# Side-chain changes in a minibinder against a cyanobacterial calcium-binding protein

The site on this calcium-binding protein from Cyanophyceae posed a mixed chemical problem. Its strands offered backbone groups for hydrogen bonding, set among valine, isoleucine and threonine side chains and flanked by polar, glycine-rich loops. A binder had to cover the nonpolar surface while leaving the polar groups satisfied.

Target sequence: MGGVTIDGKAGFDTIIGTNQNDSLTGGDGNDILTGGGGNDTLRGGTGYDRFNFNSASDGIDKIIDFNVNEDIIAISAQGFGSTDFLAGSTISADQFRIGTGAGDASDRFIYNQKTGALFFDADGIGGAAQVKIATLSTGLAMTNSNIHVF

Starting 91-residue minibinder: DEERRLRRMQEAAERLQRDPAARAAFLRRRGLSALPPSAEPFFIIIGENSAFEDYPGPDDGEYSALVTFRDADGNTVPPRMSADEFLDSLQ

Predicted structure:
């Protein structure tokens, strides 16, 4: 079974894909895209777009056009660890690192500017391996303010 | 207001994805009891009418929902519904 290709076109759209490899486009307007399981291709389009991730085990999504000035990545507190994340807030600066991996025990999301990879690490420098959740563009000026919790 | 209503639709869609009891209730209310009660949505669209140009259904409000499942033959069911129909199907 193949995934779906969905284009929201204009307007404020919410699109939730399948558990397969989907292609989701928000289009114009402020859109909410959830790839679901599988390795999805997501394109926000114009506007202030939100890319939802329900868990670190939902595959690896490629976000084609992430704009650090307009768009956010939203992670589920329940799916990523409710003791580490407060629903309704951004992650703290201590929880975010630009690099190839965690630098200390507080790091949770790591963005590799050279590859575009975004990783989640459940315990930072601890024993758990980091998990790739997305590929963004290379060279983005990502900060903790780009990662929100729901 | 419309923002709160949109948020309720978004939360309901997420519940349908994660909660089999919500799916079973939805299937009964939509007359889709031929599907298994554990059926997961294939995909969900909540949006303004432009998102539904390729999906027939009501267009008498600002927002509509499309919640699809696959039947045993691999076909997608059911069609697009209004925001009111969608929210009512989850009660």
């Amino acid at each position: 079974m193949g995934g779906v290709t969905i284009d929201g076109k204009a307007g404020f759209d919410t699109i939730i894909g399948t558990n397969q490899n989907d292609s989701l486009t928000g289009g114009d307007g402020n859109d909410i895209l959830t790839g679901g399981g599988g390795n999805d291709t997501l394109r926000g389009g114009t506007g202030y777009d939100r890319f939802n991730f329900n868990s670190a085990s939902d595959g690896i999504d490629k976000i084609i056009d992430f704009n650090v000035n307009e768009d956010i990545i939203a992670i589920s507190a329940q799916g990523f660890g409710s003791t580490d994340f407060l629903a309704g807030s951004t992650i703290s600066a201590d929880q975010f690192r630009i690099g190839t991996g965690a630098g200390d025990a507080s790091d949770r999301f790591i963005y590799n500017q050279k590859t575009g990879a975004l990783f989640f690490d459940a315990d930072g420098i601890g024993g758990a391996a980091q998990v790739k959740i997305a590929t963004l563009s290379t060279g983005l000026a990502m900060t903790n303010s780009n990662i929100h919790v729901f | 207001d419309e923002e709160r209503r949109l948020r309720r639709m978004q939360e309901a869609a997420e519940r349908l994805q994660r909660d089999p009891a919500a799916r079973a209730a939805f299937l009964r209310r939509r007359g889709l009891s031929a599907l298994p009660p554990s059926a997961e949505p294939f995909f969900i669209i909540i949006g303004e009418n432009s998102a539904f140009e390729d999906y027939p259904g009501p267009d008498d409000g600002e927002y509509s929902a499309l919640v699809t499942f696959r039947d045993a033959d691999g076909n997608t069911v059911p069609p697009r519904m209004s925001a009111d129909e969608f929210l009512d199907s989850l009660q």

All structures and binding outcomes reported here were computed, and none came from an assay.

In the starting model, the binder's first strand paired with the target through backbone hydrogen bonds, from I44 to target I16 and from I46 to target T14. The binder's first helix and the loop after that strand added further contacts. Each mutant was made from, and compared with, the best design so far, termed the baseline.

(1) F42L+I44L was examined in the first strand, and predicted binding was greatly diminished. Binder F42 had rested on target V4 and T18, and binder I44 on target I16. The mutant could not be placed reliably, so its contacts were unknown. Leucine remains hydrophobic but lacks both the aromatic ring and the strand-favoring β-branch, and either loss may have mattered. The starting design was kept.

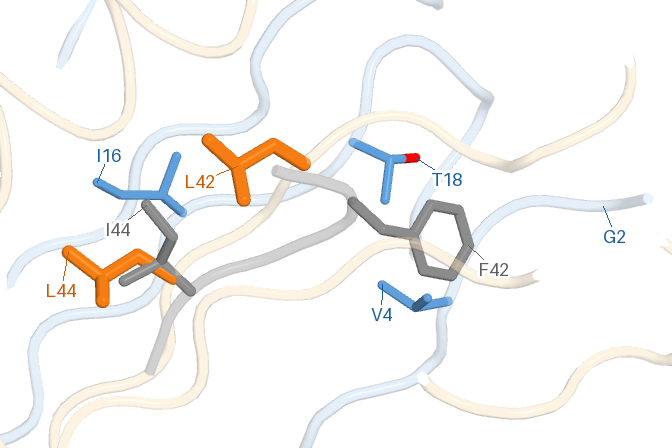
F42L+I44L near target G2, V4, I16 and T18, with old side chains in gray, new ones in orange and target residues in blue. Each close-up shows one of several predicted models, with close polar atoms joined by dashes; only those that persist from model to model count as bonds in the text.

(2) F43Y+E53L appeared to hurt modelled binding severely and was discarded. In the strand, binder F43 had covered target V4, I6, G17 and T18, while E53 in the binder's loop had formed a salt bridge with target K9. No dependable complex emerged. A hydroxyl on a largely nonpolar patch and the lost charge pair were both possible causes.

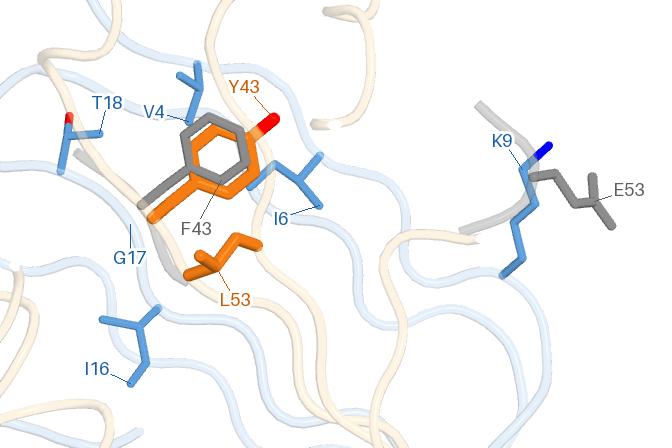
F43Y+E53L with target V4, I6, K9, G17 and T18.

(3) After F42Y+E48R+E53Q, the binder showed a predicted gain in affinity over the baseline. Y42 stayed against target T18 and added a hydrogen bond to the backbone of target G2, as its hydroxyl permits. In the loop, R48 gave up target G11 and only grazed target D13, while Q53 reduced the salt bridge to a marginal contact with target K9. Elsewhere, binder Q10 met target I32, binder E14 hydrogen-bonded to target N52, and binder I46 settled on target T14. No single mutation could be credited, and all three entered the baseline.

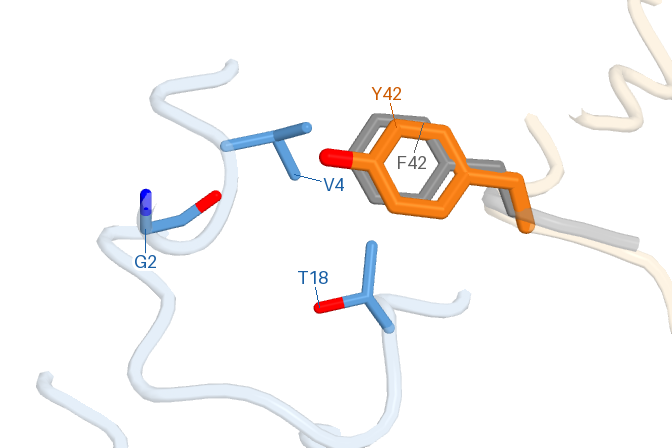
F42Y with target G2, V4 and T18.

(4) When the binder acquired F43I+A51Y, the complex was predicted to be much less stable. I43 kept target V4 and I6 but no longer reached target G17 and T18. In the loop, Y51 lay against target K9, whereas alanine had sat on target G8. Binder Y42 and Y63 lost hydrogen bonds to the backbones of target G2 and F12, respectively, and binder S50 left target K9. The bulky tyrosine may have displaced the loop, although its effect was not isolated. Neither mutation was kept.

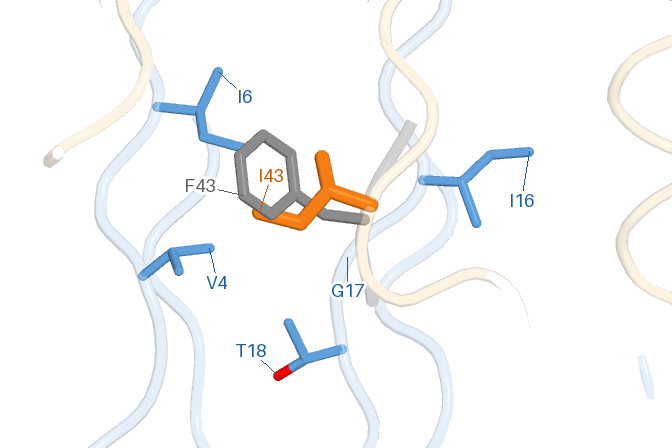
F43I with target V4, I6, G17 and T18.

(5) Mutant Q17N+I46R, evaluated against the target, gave a large loss in computed affinity and was dropped. Q17, in the binder's first helix, had touched target I16 and hydrogen-bonded to target N54, and binder I46 had paired with and leaned on target T14. The mutant had no credible binding mode. Asparagine may have been too short, or arginine poorly suited to a position within the strand pairing.

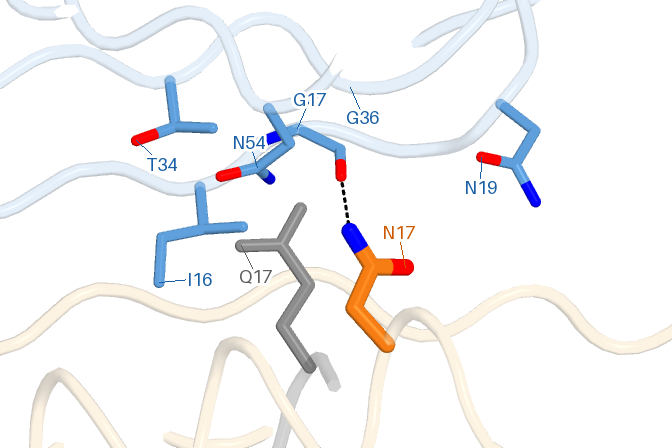
Q17N with target I16, T34 and N54.

(6) With L6M+Y42W+F43S introduced, predicted affinity fell sharply, and the baseline stood. Binder L6, in the first helix, had contacted target F12, while binder Y42 and F43 had together spanned target G2, V4, I6, G17 and T18. The new arrangement was uncertain. Serine removes most of the nonpolar surface at position 43 and tryptophan lacks the tyrosine hydroxyl, so several causes were plausible.

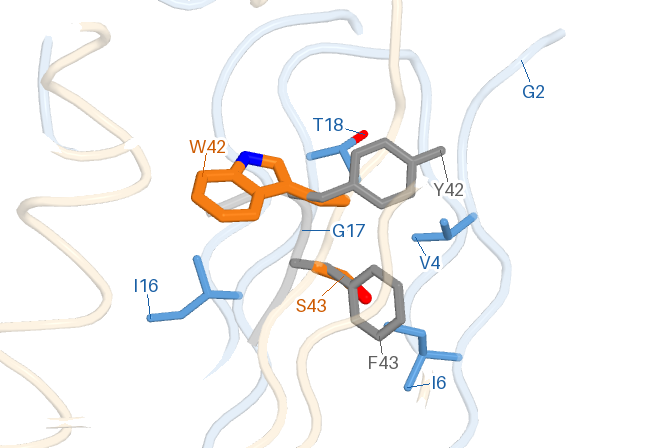
Y42W+F43S with target G2, V4, I6 and T18.

(7) L6F+Y42F was examined next. Predicted binding was strongly diminished, no reliable complex was obtained, and the pair was rejected. Phenylalanine could not supply the hydroxyl bond from binder Y42 to target G2. However, the starting design had docked with F42, so crowding of target F12 by the larger binder F6 may also have contributed.

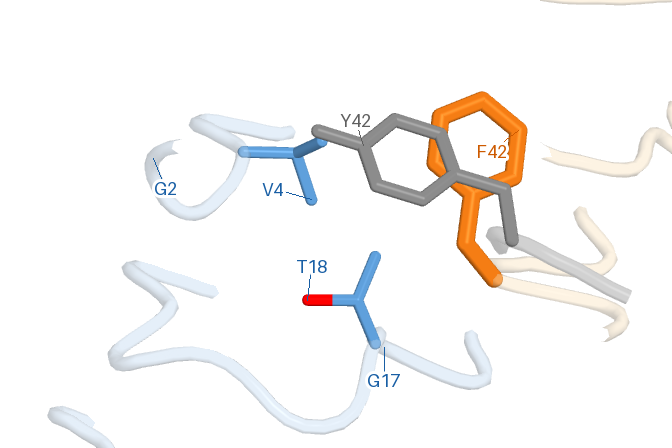
Y42F with target G2, V4, G17 and T18.

(8) F43Q+R70E seemed very damaging to modelled binding and was not retained. Binder R70, in the second strand, had only brushed target M1, whereas binder F43 had made broad contact around target V4 and I6. The mutant's placement was unresolved. A polar amide facing those hydrocarbon side chains was the likelier liability, though the charge reversal could not be excluded.

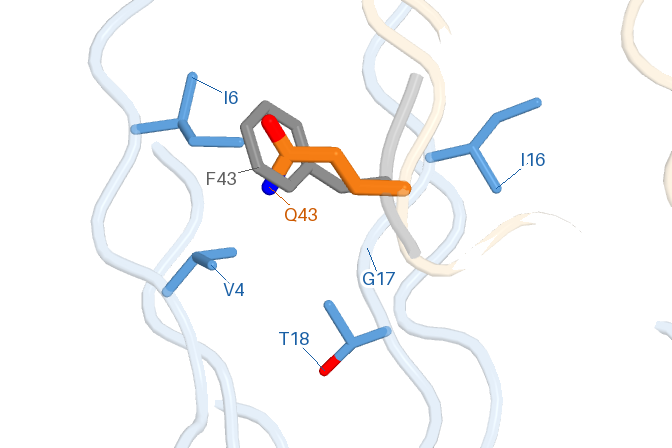
F43Q with target V4, I6, G17 and T18.

(9) After L6V+Y42F+Y63V, the binder showed a large predicted loss in affinity. Binder L6 and loop residue Y63 had both engaged target F12, but neither valine held a steady contact. F42 lost the bond to target G2 and only skimmed target G17 and T18. Packing by binder I46, S50 and A51 also disappeared, suggesting a general loosening of the interface. The baseline was unchanged.

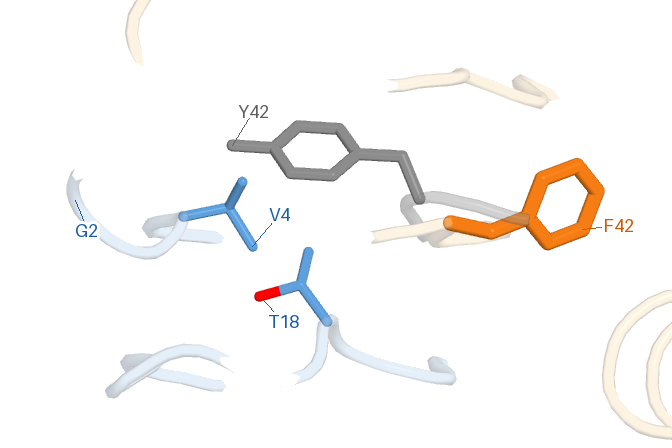
Y42F with target G2, V4 and T18.

(10) Once the binder carried S50D+A51R in its loop, the modelled complex was far less stable. S50 had lain against target K9, but D50 made no lasting contact despite its complementary charge. R51 exchanged target G8 for the like-charged target K9, and binder Y63 lost its hydrogen bond to target F12. As in mutant 4, a large residue at position 51 may have disturbed the loop. Both mutations were dropped.

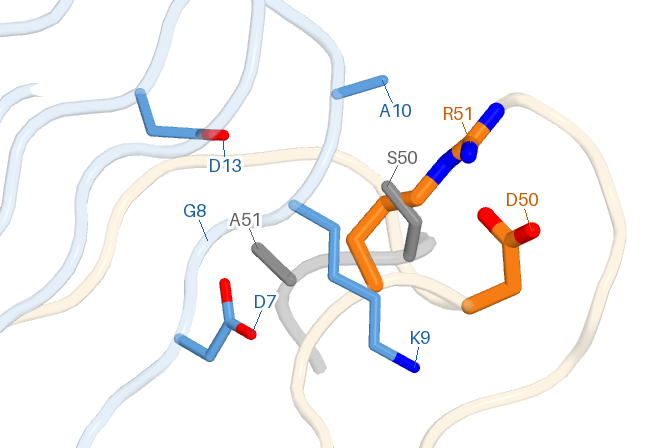
S50D+A51R with target D7, G8, K9 and A10.

(11) Mutant S50Y+P79V gave a gain in computed affinity and became the baseline. Y50 lay on target G8, where serine had contacted target K9. Binder A51 traded its packing on target G8 for a backbone hydrogen bond with target D7, and binder F52 reached target I6. Glycine leaves its backbone open to a flat ring, which may have helped reseat the loop. Position 79, in the binder's third strand, had no steady contact before or after, so S50Y was the likelier, though unproven, contributor.

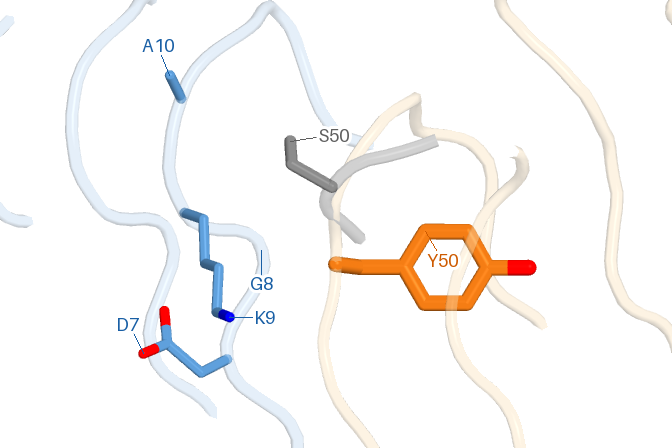
S50Y with target D7, G8, K9 and A10.

(12) With I44R+R48K introduced, predicted affinity fell steeply, and the mutant was discarded. Binder I44 had both paired with and packed against target I16, whereas binder R48 had been marginal near target A10, G11 and D13. No trustworthy complex was found. Because R48K preserved charge at the periphery, the arginine facing a target isoleucine was the more probable cause.

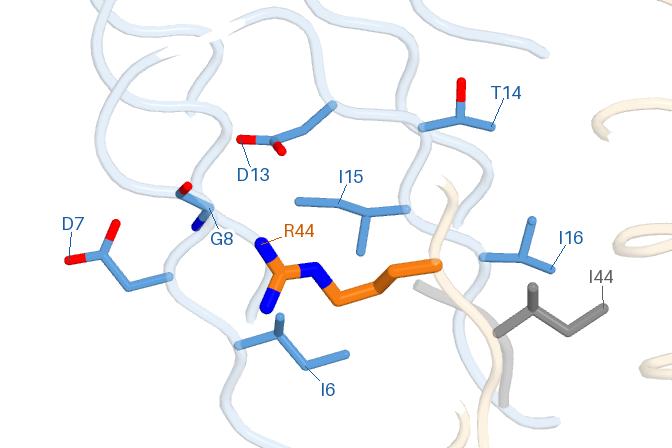
I44R with target T14, I15 and I16.

(13) Q17I+I46Q+G74V was then examined. Expected binding was greatly diminished, with no well-defined docking, and the baseline was kept. Isoleucine could not reproduce the hydrogen bond from binder Q17 to target N54, and glutamine replaced the β-branched I46 that had rested on target T14. Binder G74, in the third strand, had made no steady contact, but valine there may have strained the fold.

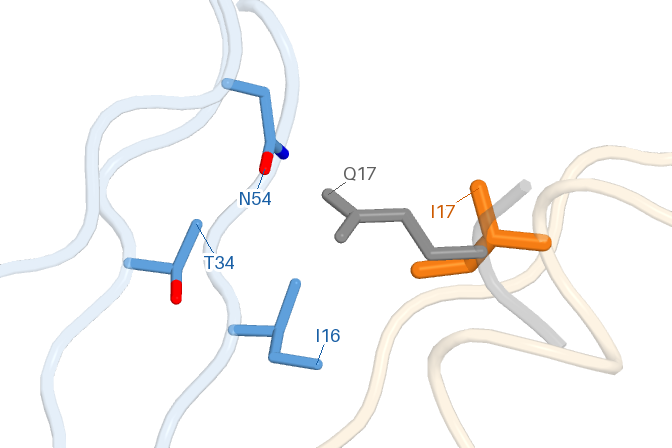
Q17I, laid onto the earlier design's pose, with target I16, T34 and N54.

(14) Y63M+R70H appeared to weaken modelled binding greatly and was set aside. Binder Y63 had packed against target F12 and hydrogen-bonded to its backbone, and M63 did neither. The bond from binder Q17 to target N54 was also lost. Binder position 70 had no steady contact in either design, which pointed to the loss of the tyrosine.

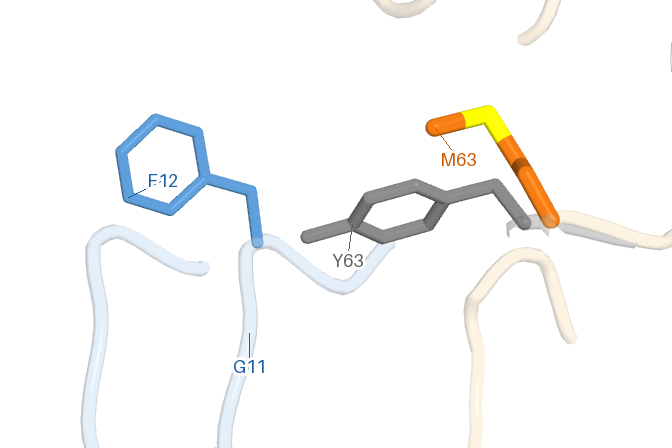
Y63M with target G11 and F12.

(15) After E14F+F43V, the binder showed a predicted gain in affinity, and both mutations were carried forward. In the first helix, F14 replaced a hydrogen bond to target N52 with packing across target T14, I16 and I32, and binder R18 gained contact with target N54. V43 kept target V4 and I6 but relinquished target G17 and T18. Nonpolar burial by F14 plausibly drove the gain, though it was not tested alone. V43 matched the contacts of I43 in mutant 4, which cast further suspicion on A51Y there.

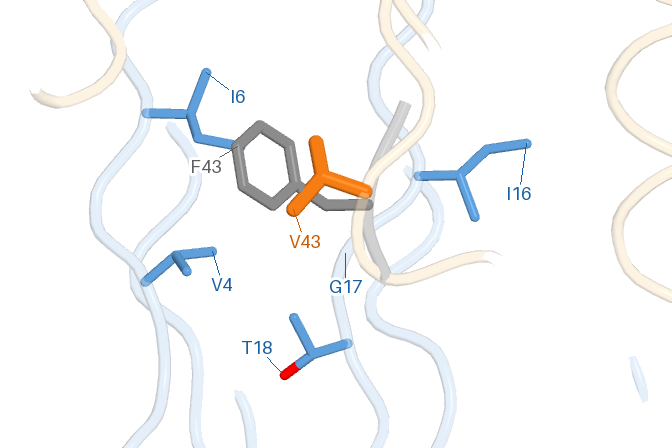
F43V with target V4, I6, G17 and T18.

(16) When the binder acquired L6V+F14W+Q17T, the complex was predicted to be less stable. V6 scarcely reached target F12, on which leucine had rested. W14 left target T14, I16 and I32 for target F150, perhaps because the larger ring fitted that patch poorly. T17 retained target I16 but lost the hydrogen bond to target N54. Binder R18 also left target N54, although binder Q10 gained target T14. None of these mutations was kept.

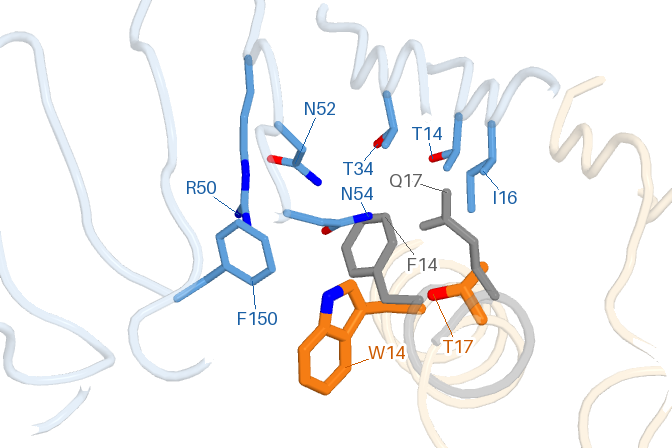
F14W+Q17T with target T14, I16, N54 and F150.

The best design was mutant 15, which carried E14F+F42Y+F43V+E48R+S50Y+E53Q+P79V relative to the start. It was predicted to bind far better than the starting design, and its interface was modelled with confidence.

Final sequence: DEERRLRRMQEAAFRLQRDPAARAAFLRRRGLSALPPSAEPYVIIIGRNYAFQDYPGPDDGEYSALVTFRDADGNTVPVRMSADEFLDSLQ

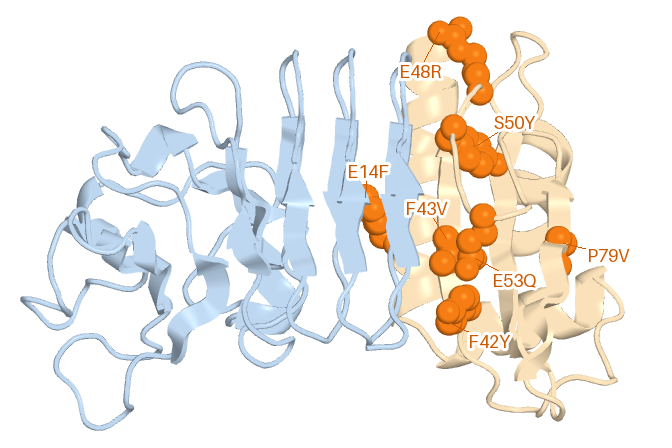
The final complex, with the target in pale blue, the binder in pale orange and side chains that differ from the start as orange spheres.

Overall, the predictions favored a binder strand paired with target T14 and I16, with isoleucine at positions 44 to 46 and valine or phenylalanine at 43 over target V4 and I6. Tyrosine was preferred at binder position 42, although in the final model it lay on target V4 and T18 without the bond to target G2. In the binder's helix, they favored leucine at 6 against target F12, phenylalanine at 14 over target T14, I16 and I32, and glutamine at 17 for target N54, with binder R18 hydrogen-bonding to target S76. In the binder's loops, they favored tyrosine at 50 over target G8, a small residue at 51 pairing with target D7, and tyrosine at 63 for target F12. They disfavored polar or charged residues at binder positions 43, 44 and 46, bulk at 51, shorter side chains at 6 and 17, and loss of Y63. Because every mutant combined mutations, each of these preferences remained an inference.